# Interface edits in a minibinder against an HNH nuclease domain-containing protein

The target is an HNH nuclease domain-containing protein from Pseudomonadota.

Target sequence: METLILTLDRAGLPQAWVGIDEAITYHAKRLVAWSAGNHVCEYRGGIQRDGRRSRIETQSILALRGDGHASRLFARAPAVSNELLFARDRHLCAYCGAGFGRRDLSCDHVLPVSKGGRHVWTNIVTACRGCNSQKADRTPEQARMPLLYVPYTPNRHEHFILRNRHILADQMAFLMSGVPRTSRLRV

Starting binder sequence: MIDMSDPEFQRVFAHIVVYLRLAREAGQSNEELYEDFQLAYKEFGFDNSEEEFKELFEMVLKRI

Here is the predicted structure of the unmutated complex.
């Protein structure tokens, strides 16, 4: 029960993932300029005298008028978290290339913090605990452990894809239009 | 003049085409599409003359 509606600003940029109740509120307040995509429906309320429930419905993509009520987190890279990092890297260890469950993965600083490395998207990769321990406090060059992929900062469209586990096909088609050709999300 | 071979331009242009195709299917007029096109294009950091915008918009219309 976690289907979300994608909202867009006037420039066509992803603005927020919102629940169906908030989406219906945008329609009721006439904040929707237009909508697109397949209909998302939920049944709400008590059973009526005819045995049916009320049905609420909206399209999966809403283009909002003006600034709407959505977050204004534009311009900034998404905050680093292990969940987003592992998703960016498709749960693949950067050093051995194998896939692991979340409990067996860790964040590795490519340039270690002790050597001046920062905790930023371009200096972190997903590593299994074995490879991370083997690398220890060394650079990949010092450990003779070359990276199998290059760390990158997700762009706005990539961030939206990484944040939602239940993206509808029409929402994904739209979001992918803003994803770079070199993104691991395209593999 | 915009470098049509620039990969960043190509990505932005493709995204704008997808966005405006949805807007057209939702019933927006060509005037409304042009306003959104200009806003979107400038938001991605491209700033061009009115003539260049009109030329680019005609290219978009052929793709949507």
């Amino acid at each position: 029960m976690e289907t979300l509606i994608l909202t867009l600003d006037r420039a066509g940029l992803p603005q927020a993932w919102v629940g169906i109740d908030e989406a219906i509120t945008y329609h009721a307040k006439r904040l929707v300029a237009w909508s697109a995509g397949n209909h998302v429906c939920e049944y709400r309320g008590g059973i009526q005298r005819d045995g049916r429930r009320s049905r609420i419905e909206t399209q999966s993509i809403l283009a909002l008028r003006g600034d709407g009520h959505a977050s204004r987190l534009f311009a900034r890279a998404p905050a680093v978290s292990n969940e987003l990092l592992f998703a960016r890297d498709r749960h693949l260890c950067a050093y051995c290339g194998a896939g692991f469950g979340r409990r067996d993965l860790s964040c590795d600083h490519v340039l270690p913090v002790s050597k001046g490395g920062r905790h930023v998207w371009t200096n972190i990769v997903t590593a299994c605990r074995g490879c991370n321990s083997q690398k220890a406090d060394r650079t990949p060059e010092q450990a003779r452990m070359p990276l199998l992929y290059v760390p990158y900062t997700p762009n706005r469209h990539e961030h939206f894809i990484l944040r939602n586990r239940h993206i509808l096909a029409d929402q994904m088609a739209f979001l992918m239009s803003g994803v770079p050709r070199t993104s691991r999300l395209r593999v | 003049m915009i470098d049509m071979s620039d990969p960043e331009f190509q990505r932005v242009f493709a995204h704008i085409v997808v966005y405006l195709r949805l807007a057209r299917e939702a019933g927006q007029s060509n005037e409304e599409l042009y306003e959104d096109f200009q806003l979107a294009y400038k938001e991605f950091g491209f700033d061009n003359s009115e003539e260049e915008f009109k030329e680019l918009f005609e290219m978009v219309l052929k793709r949507i």

All structures and effects on binding are computed predictions, not measurements.

## The central face of helix 1 and its surroundings

Trial 1 changes binder histidine 15 to tyrosine and leucine 22 to phenylalanine, both in helix 1. His15 lies against target His157 and Phe174 and hydrogen-bonds to Ser177 and the Gly12 backbone, while Leu22 contacts target Trp34, Ala36 and Phe174. Predicted affinity is far lower, so the starting design remains the template, the best design so far. The variant cannot be placed reliably. Either larger side chain may crowd the surface around target Phe174.

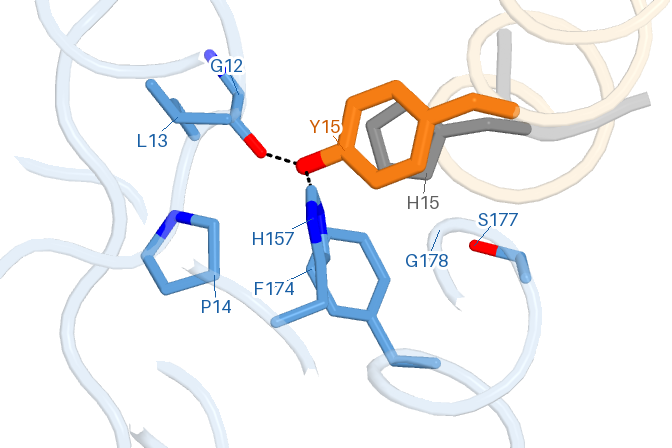
Binder histidine 15 to tyrosine, with the old side chain gray, the new one orange, and target residues including Gly12, His157, Phe174 and Ser177 blue. Throughout, dashed lines are the polar contacts of just the one model drawn; the text counts only contacts that most of the models share.

Trial 2 changes binder tyrosine 19 to leucine and phenylalanine 44 to glutamate. Tyr19, in helix 1, touches target Leu8, Gly12, Trp34 and Phe174, and Phe44, in helix 2, rests on target Leu13. The variant comes out ahead in the prediction and becomes the template.

Leu19 keeps its predecessor's partners except target Leu8, while Glu44 only grazes target Leu13 and His157. Binder Glu35 gains a salt bridge to target Arg10, and binder His15 loses its hydrogen bond to target Gly12. A smaller hydrophobic residue at 19 may let the helices settle more favorably, although neither edit is tested alone.

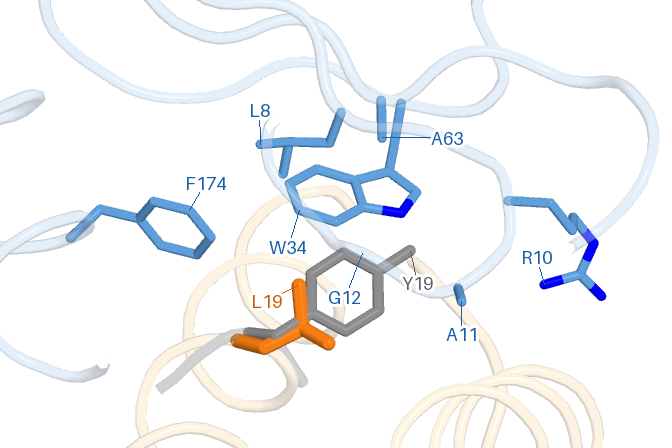
Binder tyrosine 19 to leucine, with target Leu8, Gly12, Trp34 and Phe174.

Trial 3 changes binder histidine 15 to tryptophan and, in helix 2, leucine 39 to phenylalanine and alanine 40 to arginine. His15 now hydrogen-bonds to target His157 and Ser177, Leu39 contacts target Arg10 and Ala11, and Ala40 just reaches that same alanine. The design underperforms badly in silico and is dropped. No dependable pose emerges. All the edits add bulk, and Arg40 might also be repelled by target Arg10.

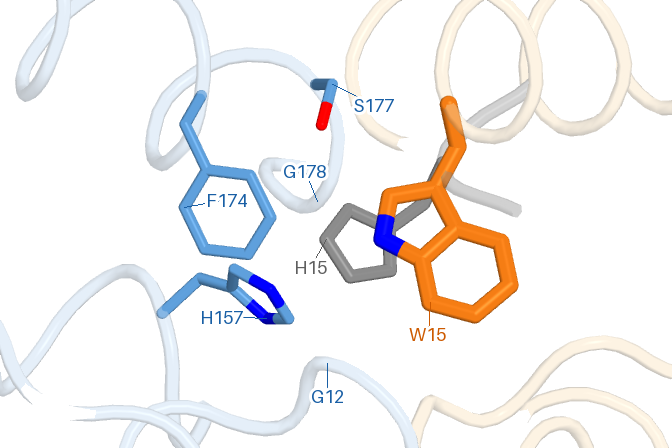
Binder histidine 15 to tryptophan, with target His157, Phe174 and Ser177.

Trial 4 changes binder histidine 15 to phenylalanine, valine 18 to alanine and glutamate 43 to alanine. Besides making its hydrogen bonds, His15 touches target Phe174 and Gly178. Val18, a turn along the helix, meets target Phe174 and Ser177, and Glu43, in helix 2, meets target Ala11 and Leu13. The modelled interaction gets stronger, and all three edits enter the template.

Phe15 sits among target Leu13, His157 and Phe174, while both new alanines make only marginal contact. Binder Glu44 settles onto target Leu13, and the salt bridge to target Arg10 disappears. Since the gain comes despite lost polar bonds, this patch may favor a nonpolar ring with small neighbors, but the credit belongs to the edits as a set.

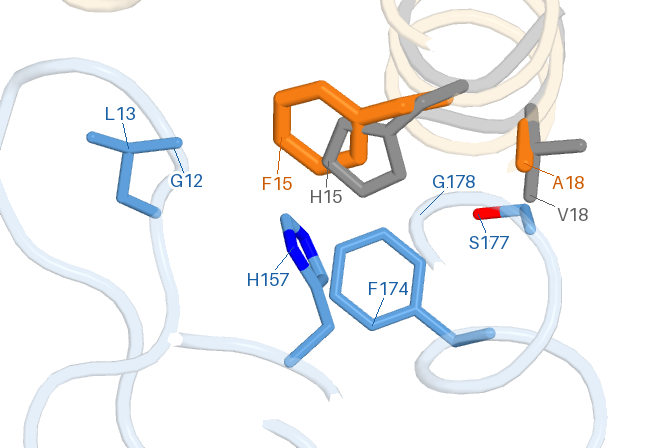
Binder histidine 15 to phenylalanine and valine 18 to alanine, with target Leu13, His157, Phe174 and Ser177.

Trial 5 changes binder methionine 4 to glutamate, alanine 14 to glycine and tyrosine 34 to phenylalanine. Met4, in a loop, and Tyr34, in helix 2, have no consistent target partner, and Ala14 in helix 1 only brushes target Ser177. Predicted affinity is essentially unchanged, and the template is kept. The replacements are equally detached from the target, which probably explains the result.

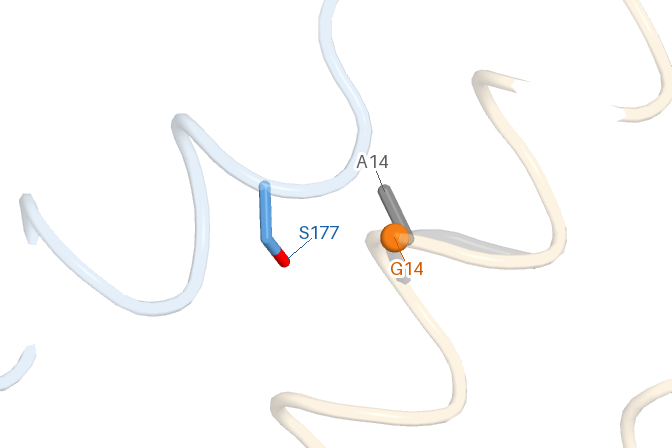
Binder alanine 14 to glycine, with target Ser177.

## Both helices at the target's Arg10 to Leu13 loop

Trial 6 changes binder alanine 18 to valine, leucine 39 to methionine and glutamate 44 to methionine. Ala18 lightly touches target Phe174 and Ser177, Leu39 covers target Arg10 and Ala11, and Glu44 contacts target Leu13. The variant comes out far behind in the prediction and is discarded. Its placement is uncertain, so contacts offer no explanation. Val18 is accommodated in earlier designs, but it might fit less well beside binder Phe15, or the flexible methionines might support the target loop poorly.

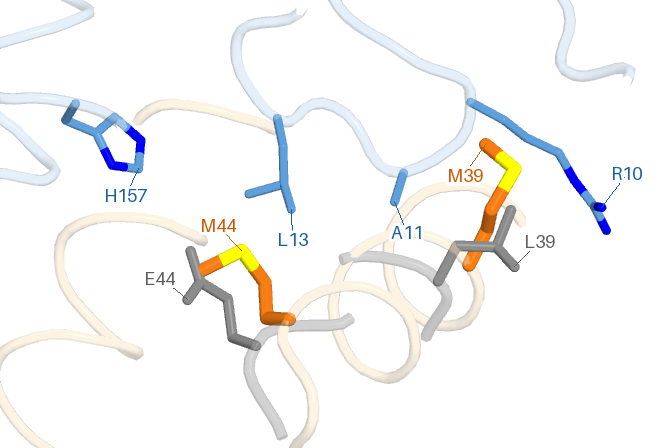
Binder glutamate 44 to methionine and leucine 39 to methionine, overlaid on the template's pose, with target Arg10, Ala11, Leu13 and His157.

Trial 7 changes binder phenylalanine 15 to serine, alanine 23 to leucine and leucine 39 to alanine. Phe15 contacts target Leu13, His157 and Phe174, Ala23 in helix 1 faces target Trp34, and Leu39 lies on target Arg10 and Ala11. The modelled interaction gets much weaker, and the template stands. No clear binding arrangement is found. Ser15 and Ala39 plausibly remove needed hydrophobic surface, while Leu23 may be too large for its site.

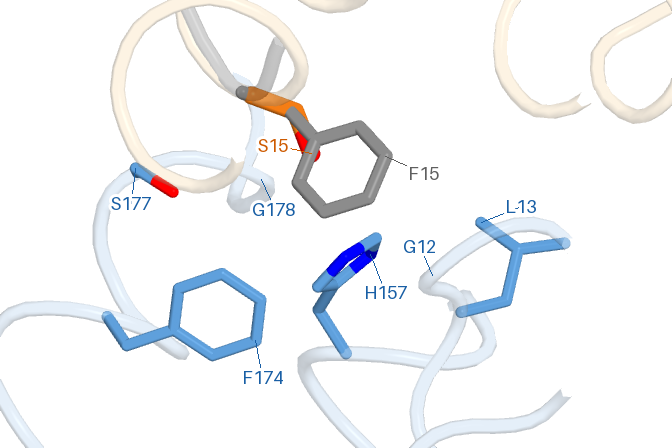
Binder phenylalanine 15 to serine, overlaid on the template's pose, with target Leu13, His157 and Phe174.

Trial 8 changes binder leucine 19 to arginine and leucine 39 to alanine. Leu19 lies among target Gly12, Trp34 and Phe174, and Leu39 against target Arg10 and Ala11. Predicted affinity is much lower, and neither edit is retained. The complex has no reliable geometry. Burying a charge in a largely nonpolar site is likely to be costly, although shortening residue 39 may contribute.

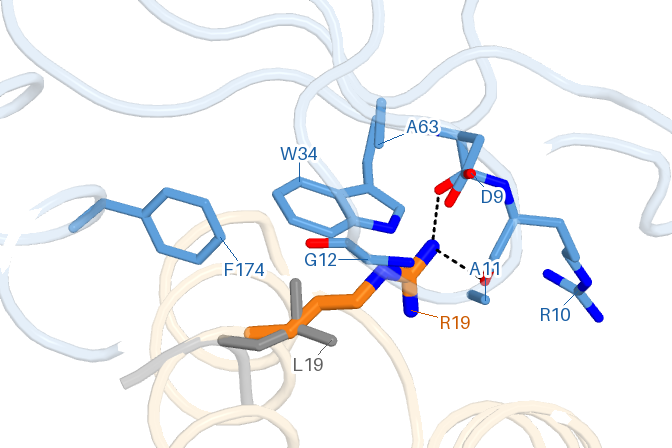
Binder leucine 19 to arginine, with target Arg10, Gly12, Trp34 and Phe174.

## From the target's Gly178 to its Trp34 strand

Trial 9 changes binder arginine 11 to leucine and alanine 40 to leucine. Arg11, in helix 1, runs along target Gly178, Val179 and Pro180 and hydrogen-bonds to the Gly178 backbone. Ala40 skims target Ala11. In silico, the pair underperforms by a wide margin and is not adopted.

Leu11 touches the same residues, but its side chain cannot make the hydrogen bond. Leu40 reaches target Leu13, and binder Glu44 shifts from that leucine to target Phe74. The missing bond, the rearranged helix 2 contacts or both may be responsible.

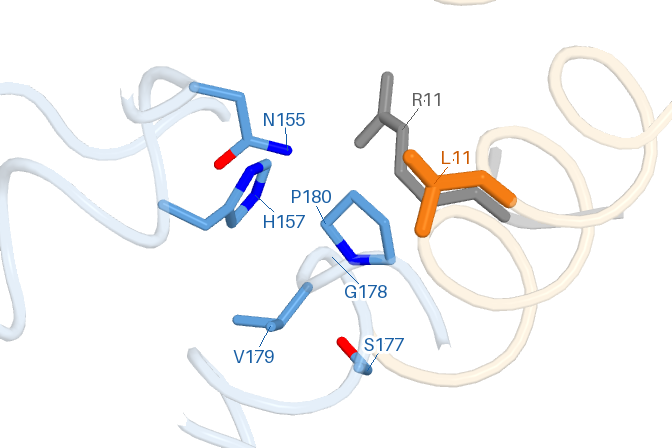
Binder arginine 11 to leucine, with target Gly178, Val179 and Pro180.

Trial 10 changes binder alanine 14 to leucine and alanine 26 to leucine, both in helix 1. Ala14 scarcely reaches target Ser177, whereas Ala26 sits against target Trp34. The prediction puts this variant far behind the template, which is kept. It adopts no well-defined pose. Where a methyl group already meets the tryptophan, leucine may push the helix away, though a cost from Leu14 cannot be excluded.

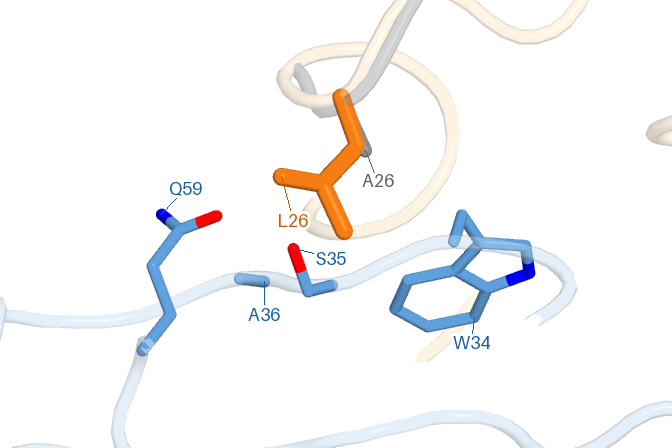
Binder alanine 26 to leucine, overlaid on the template's pose, with target Trp34, Ser35 and Ala36.

Trial 11 changes binder arginine 11 to phenylalanine, leucine 22 to phenylalanine and glutamate 44 to aspartate. Arg11 bonds to the target Gly178 backbone, Leu22 contacts target Trp34, Ala36 and Phe174, and Glu44 touches target Leu13. A far weaker modelled interaction leaves the template in place. The new contacts cannot be assigned with confidence. Phenylalanine lacks arginine's side-chain hydrogen-bond donors, and the shorter aspartate may not reach target Leu13.

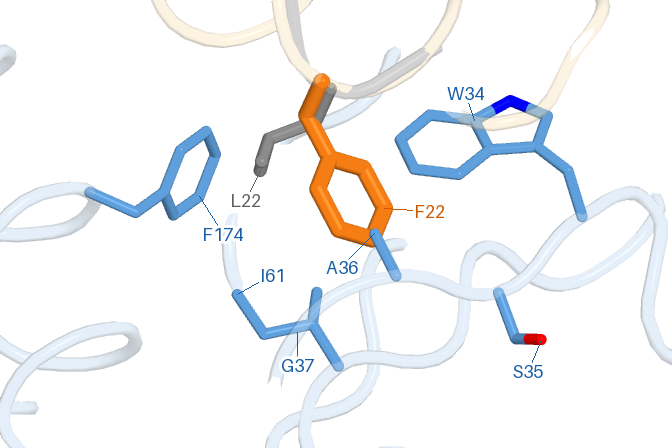
Binder leucine 22 to phenylalanine, overlaid on the template's pose, with target Trp34, Ala36, Ile61 and Phe174.

Trial 12 changes binder leucine 19 to phenylalanine, leucine 39 to alanine and alanine 43 to glutamate. Leu19 contacts target Gly12, Trp34 and Phe174, Leu39 covers target Arg10 and Ala11, and Ala43 grazes target Ala11 and Leu13. Predicted affinity is sharply lower, and the edits are set aside.

Phe19 adds contacts with target Leu8 and Ala11, and Glu43 lies on target Ala11 and Leu13, but Ala39 nearly loses touch with the loop. The added contacts evidently do not ensure a better fit. Loss of Leu39 is a plausible cause, as is the return of an aromatic ring at 19 or of glutamate at 43.

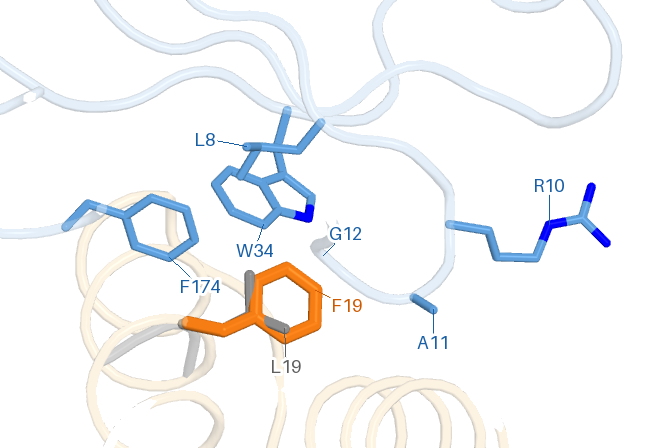
Binder leucine 19 to phenylalanine, with target Leu8, Ala11, Gly12, Trp34 and Phe174.

Trial 13 changes binder alanine 18 to arginine, glutamine 28 to phenylalanine and alanine 40 to valine. Ala18 lies just within reach of target Phe174 and Ser177, and Ala40 of target Ala11. Gln28, in the loop between the helices, rests on target Trp34. The design heavily underperforms in silico and is dropped. Its position on the target is unresolved, but a long, charged residue at 18 may obstruct the approach of helix 1, and the other edits also add bulk.

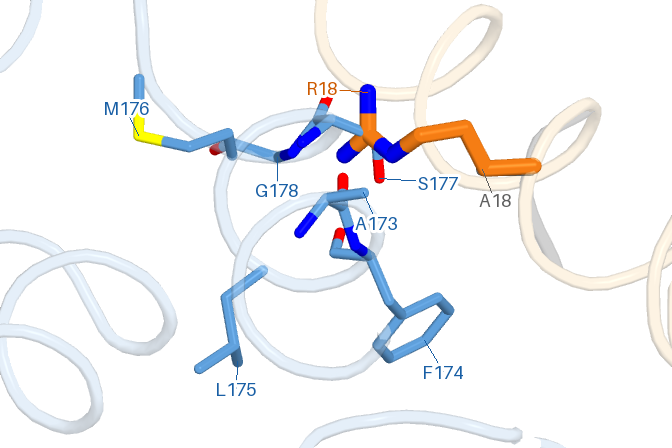
Binder alanine 18 to arginine, overlaid on the template's pose, with target Ala173, Phe174 and Ser177.

Trial 14 changes binder arginine 11 to tyrosine and alanine 23 to phenylalanine. Arg11 supplies the hydrogen bond to target Gly178, and Ala23 abuts target Trp34. The modelled interaction weakens greatly, so the template is unchanged. No trustworthy pose is available. Tyrosine may be unable to reproduce arginine's bonding geometry, and Phe23 may collide with the target tryptophan.

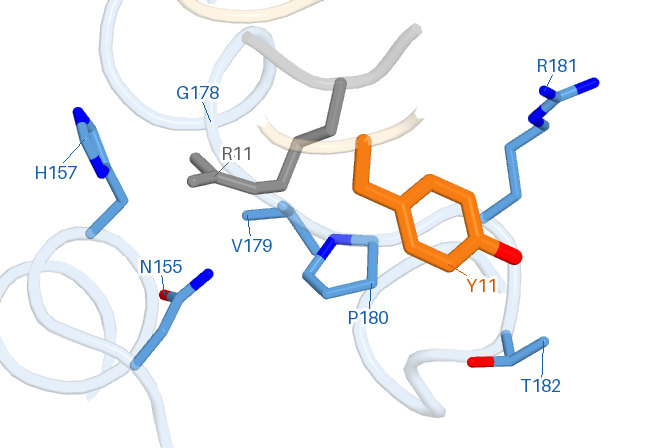
Binder arginine 11 to tyrosine, with target Gly178, Val179 and Pro180.

Trial 15 changes binder alanine 14 to valine and leucine 22 to phenylalanine. Ala14 makes glancing contact with target Ser177, and Leu22 touches target Trp34, Ala36 and Phe174. The variant comes out about level in the prediction and does not replace the template.

Val14 meets target Ser177 more fully, and Phe22 keeps the leucine's partners while adding target Ile61 and Asp170, with no evident benefit. This tolerance suggests that the losses in trials 1 and 11 owe more to the edits accompanying Phe22, or to those combinations, than to Phe22 alone.

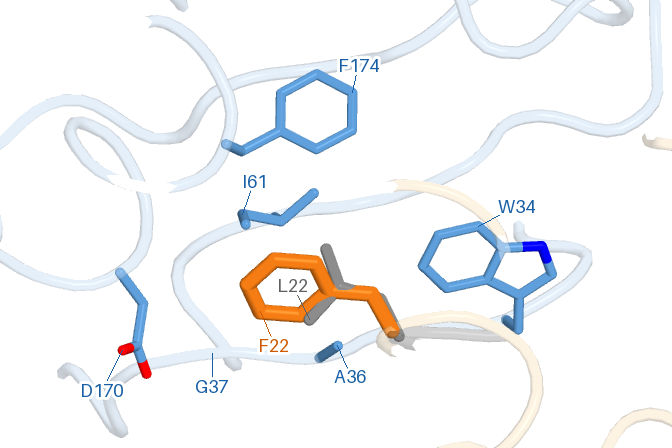
Binder leucine 22 to phenylalanine, with target Trp34, Ala36, Ile61, Asp170 and Phe174.

## The whole interface

The best design is the template from trial 4. It carries tyrosine 19 to leucine, phenylalanine 44 to glutamate, histidine 15 to phenylalanine, valine 18 to alanine and glutamate 43 to alanine. It far outperforms the starting binder in silico, and its interface is predicted with confidence.

Final binder sequence: MIDMSDPEFQRVFAFIVALLRLAREAGQSNEELYEDFQLAYKAEGFDNSEEEFKELFEMVLKRI

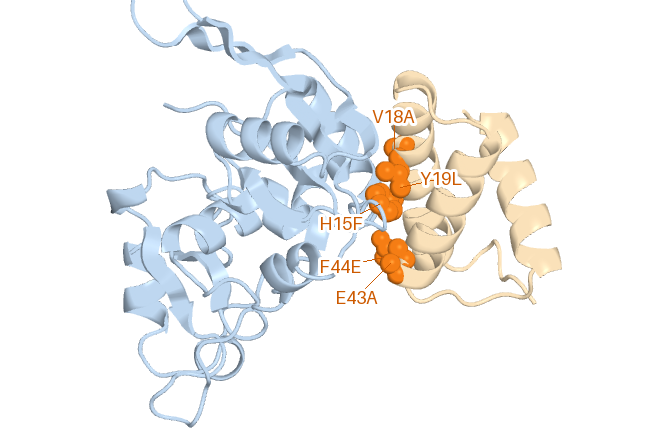
The final complex, with the target pale blue, the binder pale orange and side chains that differ from the start as orange spheres.

The predictions favor a mostly nonpolar helix 1 face, with binder Phe15, Leu19 and Leu22 gathered around target Phe174. Position 22 can also accept phenylalanine. On one side, they favor binder Arg11 hydrogen-bonding to the target Gly178 backbone. On the other, they favor small residues at 23 and 26, which join binder Gln28 against target Trp34. In helix 2, the preferred arrangement has Leu39 on target Arg10 and Ala11 and Glu44 on target Leu13. Alanine appears sufficient at binder positions 18, 40 and 43.

Disfavored designs replace binder Arg11 or Leu39, put tyrosine, tryptophan or serine at 15, put arginine or an aromatic ring at 19, or enlarge 18, 23, 26 or 40. Because every trial combines edits, these preferences are inferred from groups of changes. Overall, the predictions favor side chains sized to let both helices sit close to the target over bulkier ones that simply touch more of it.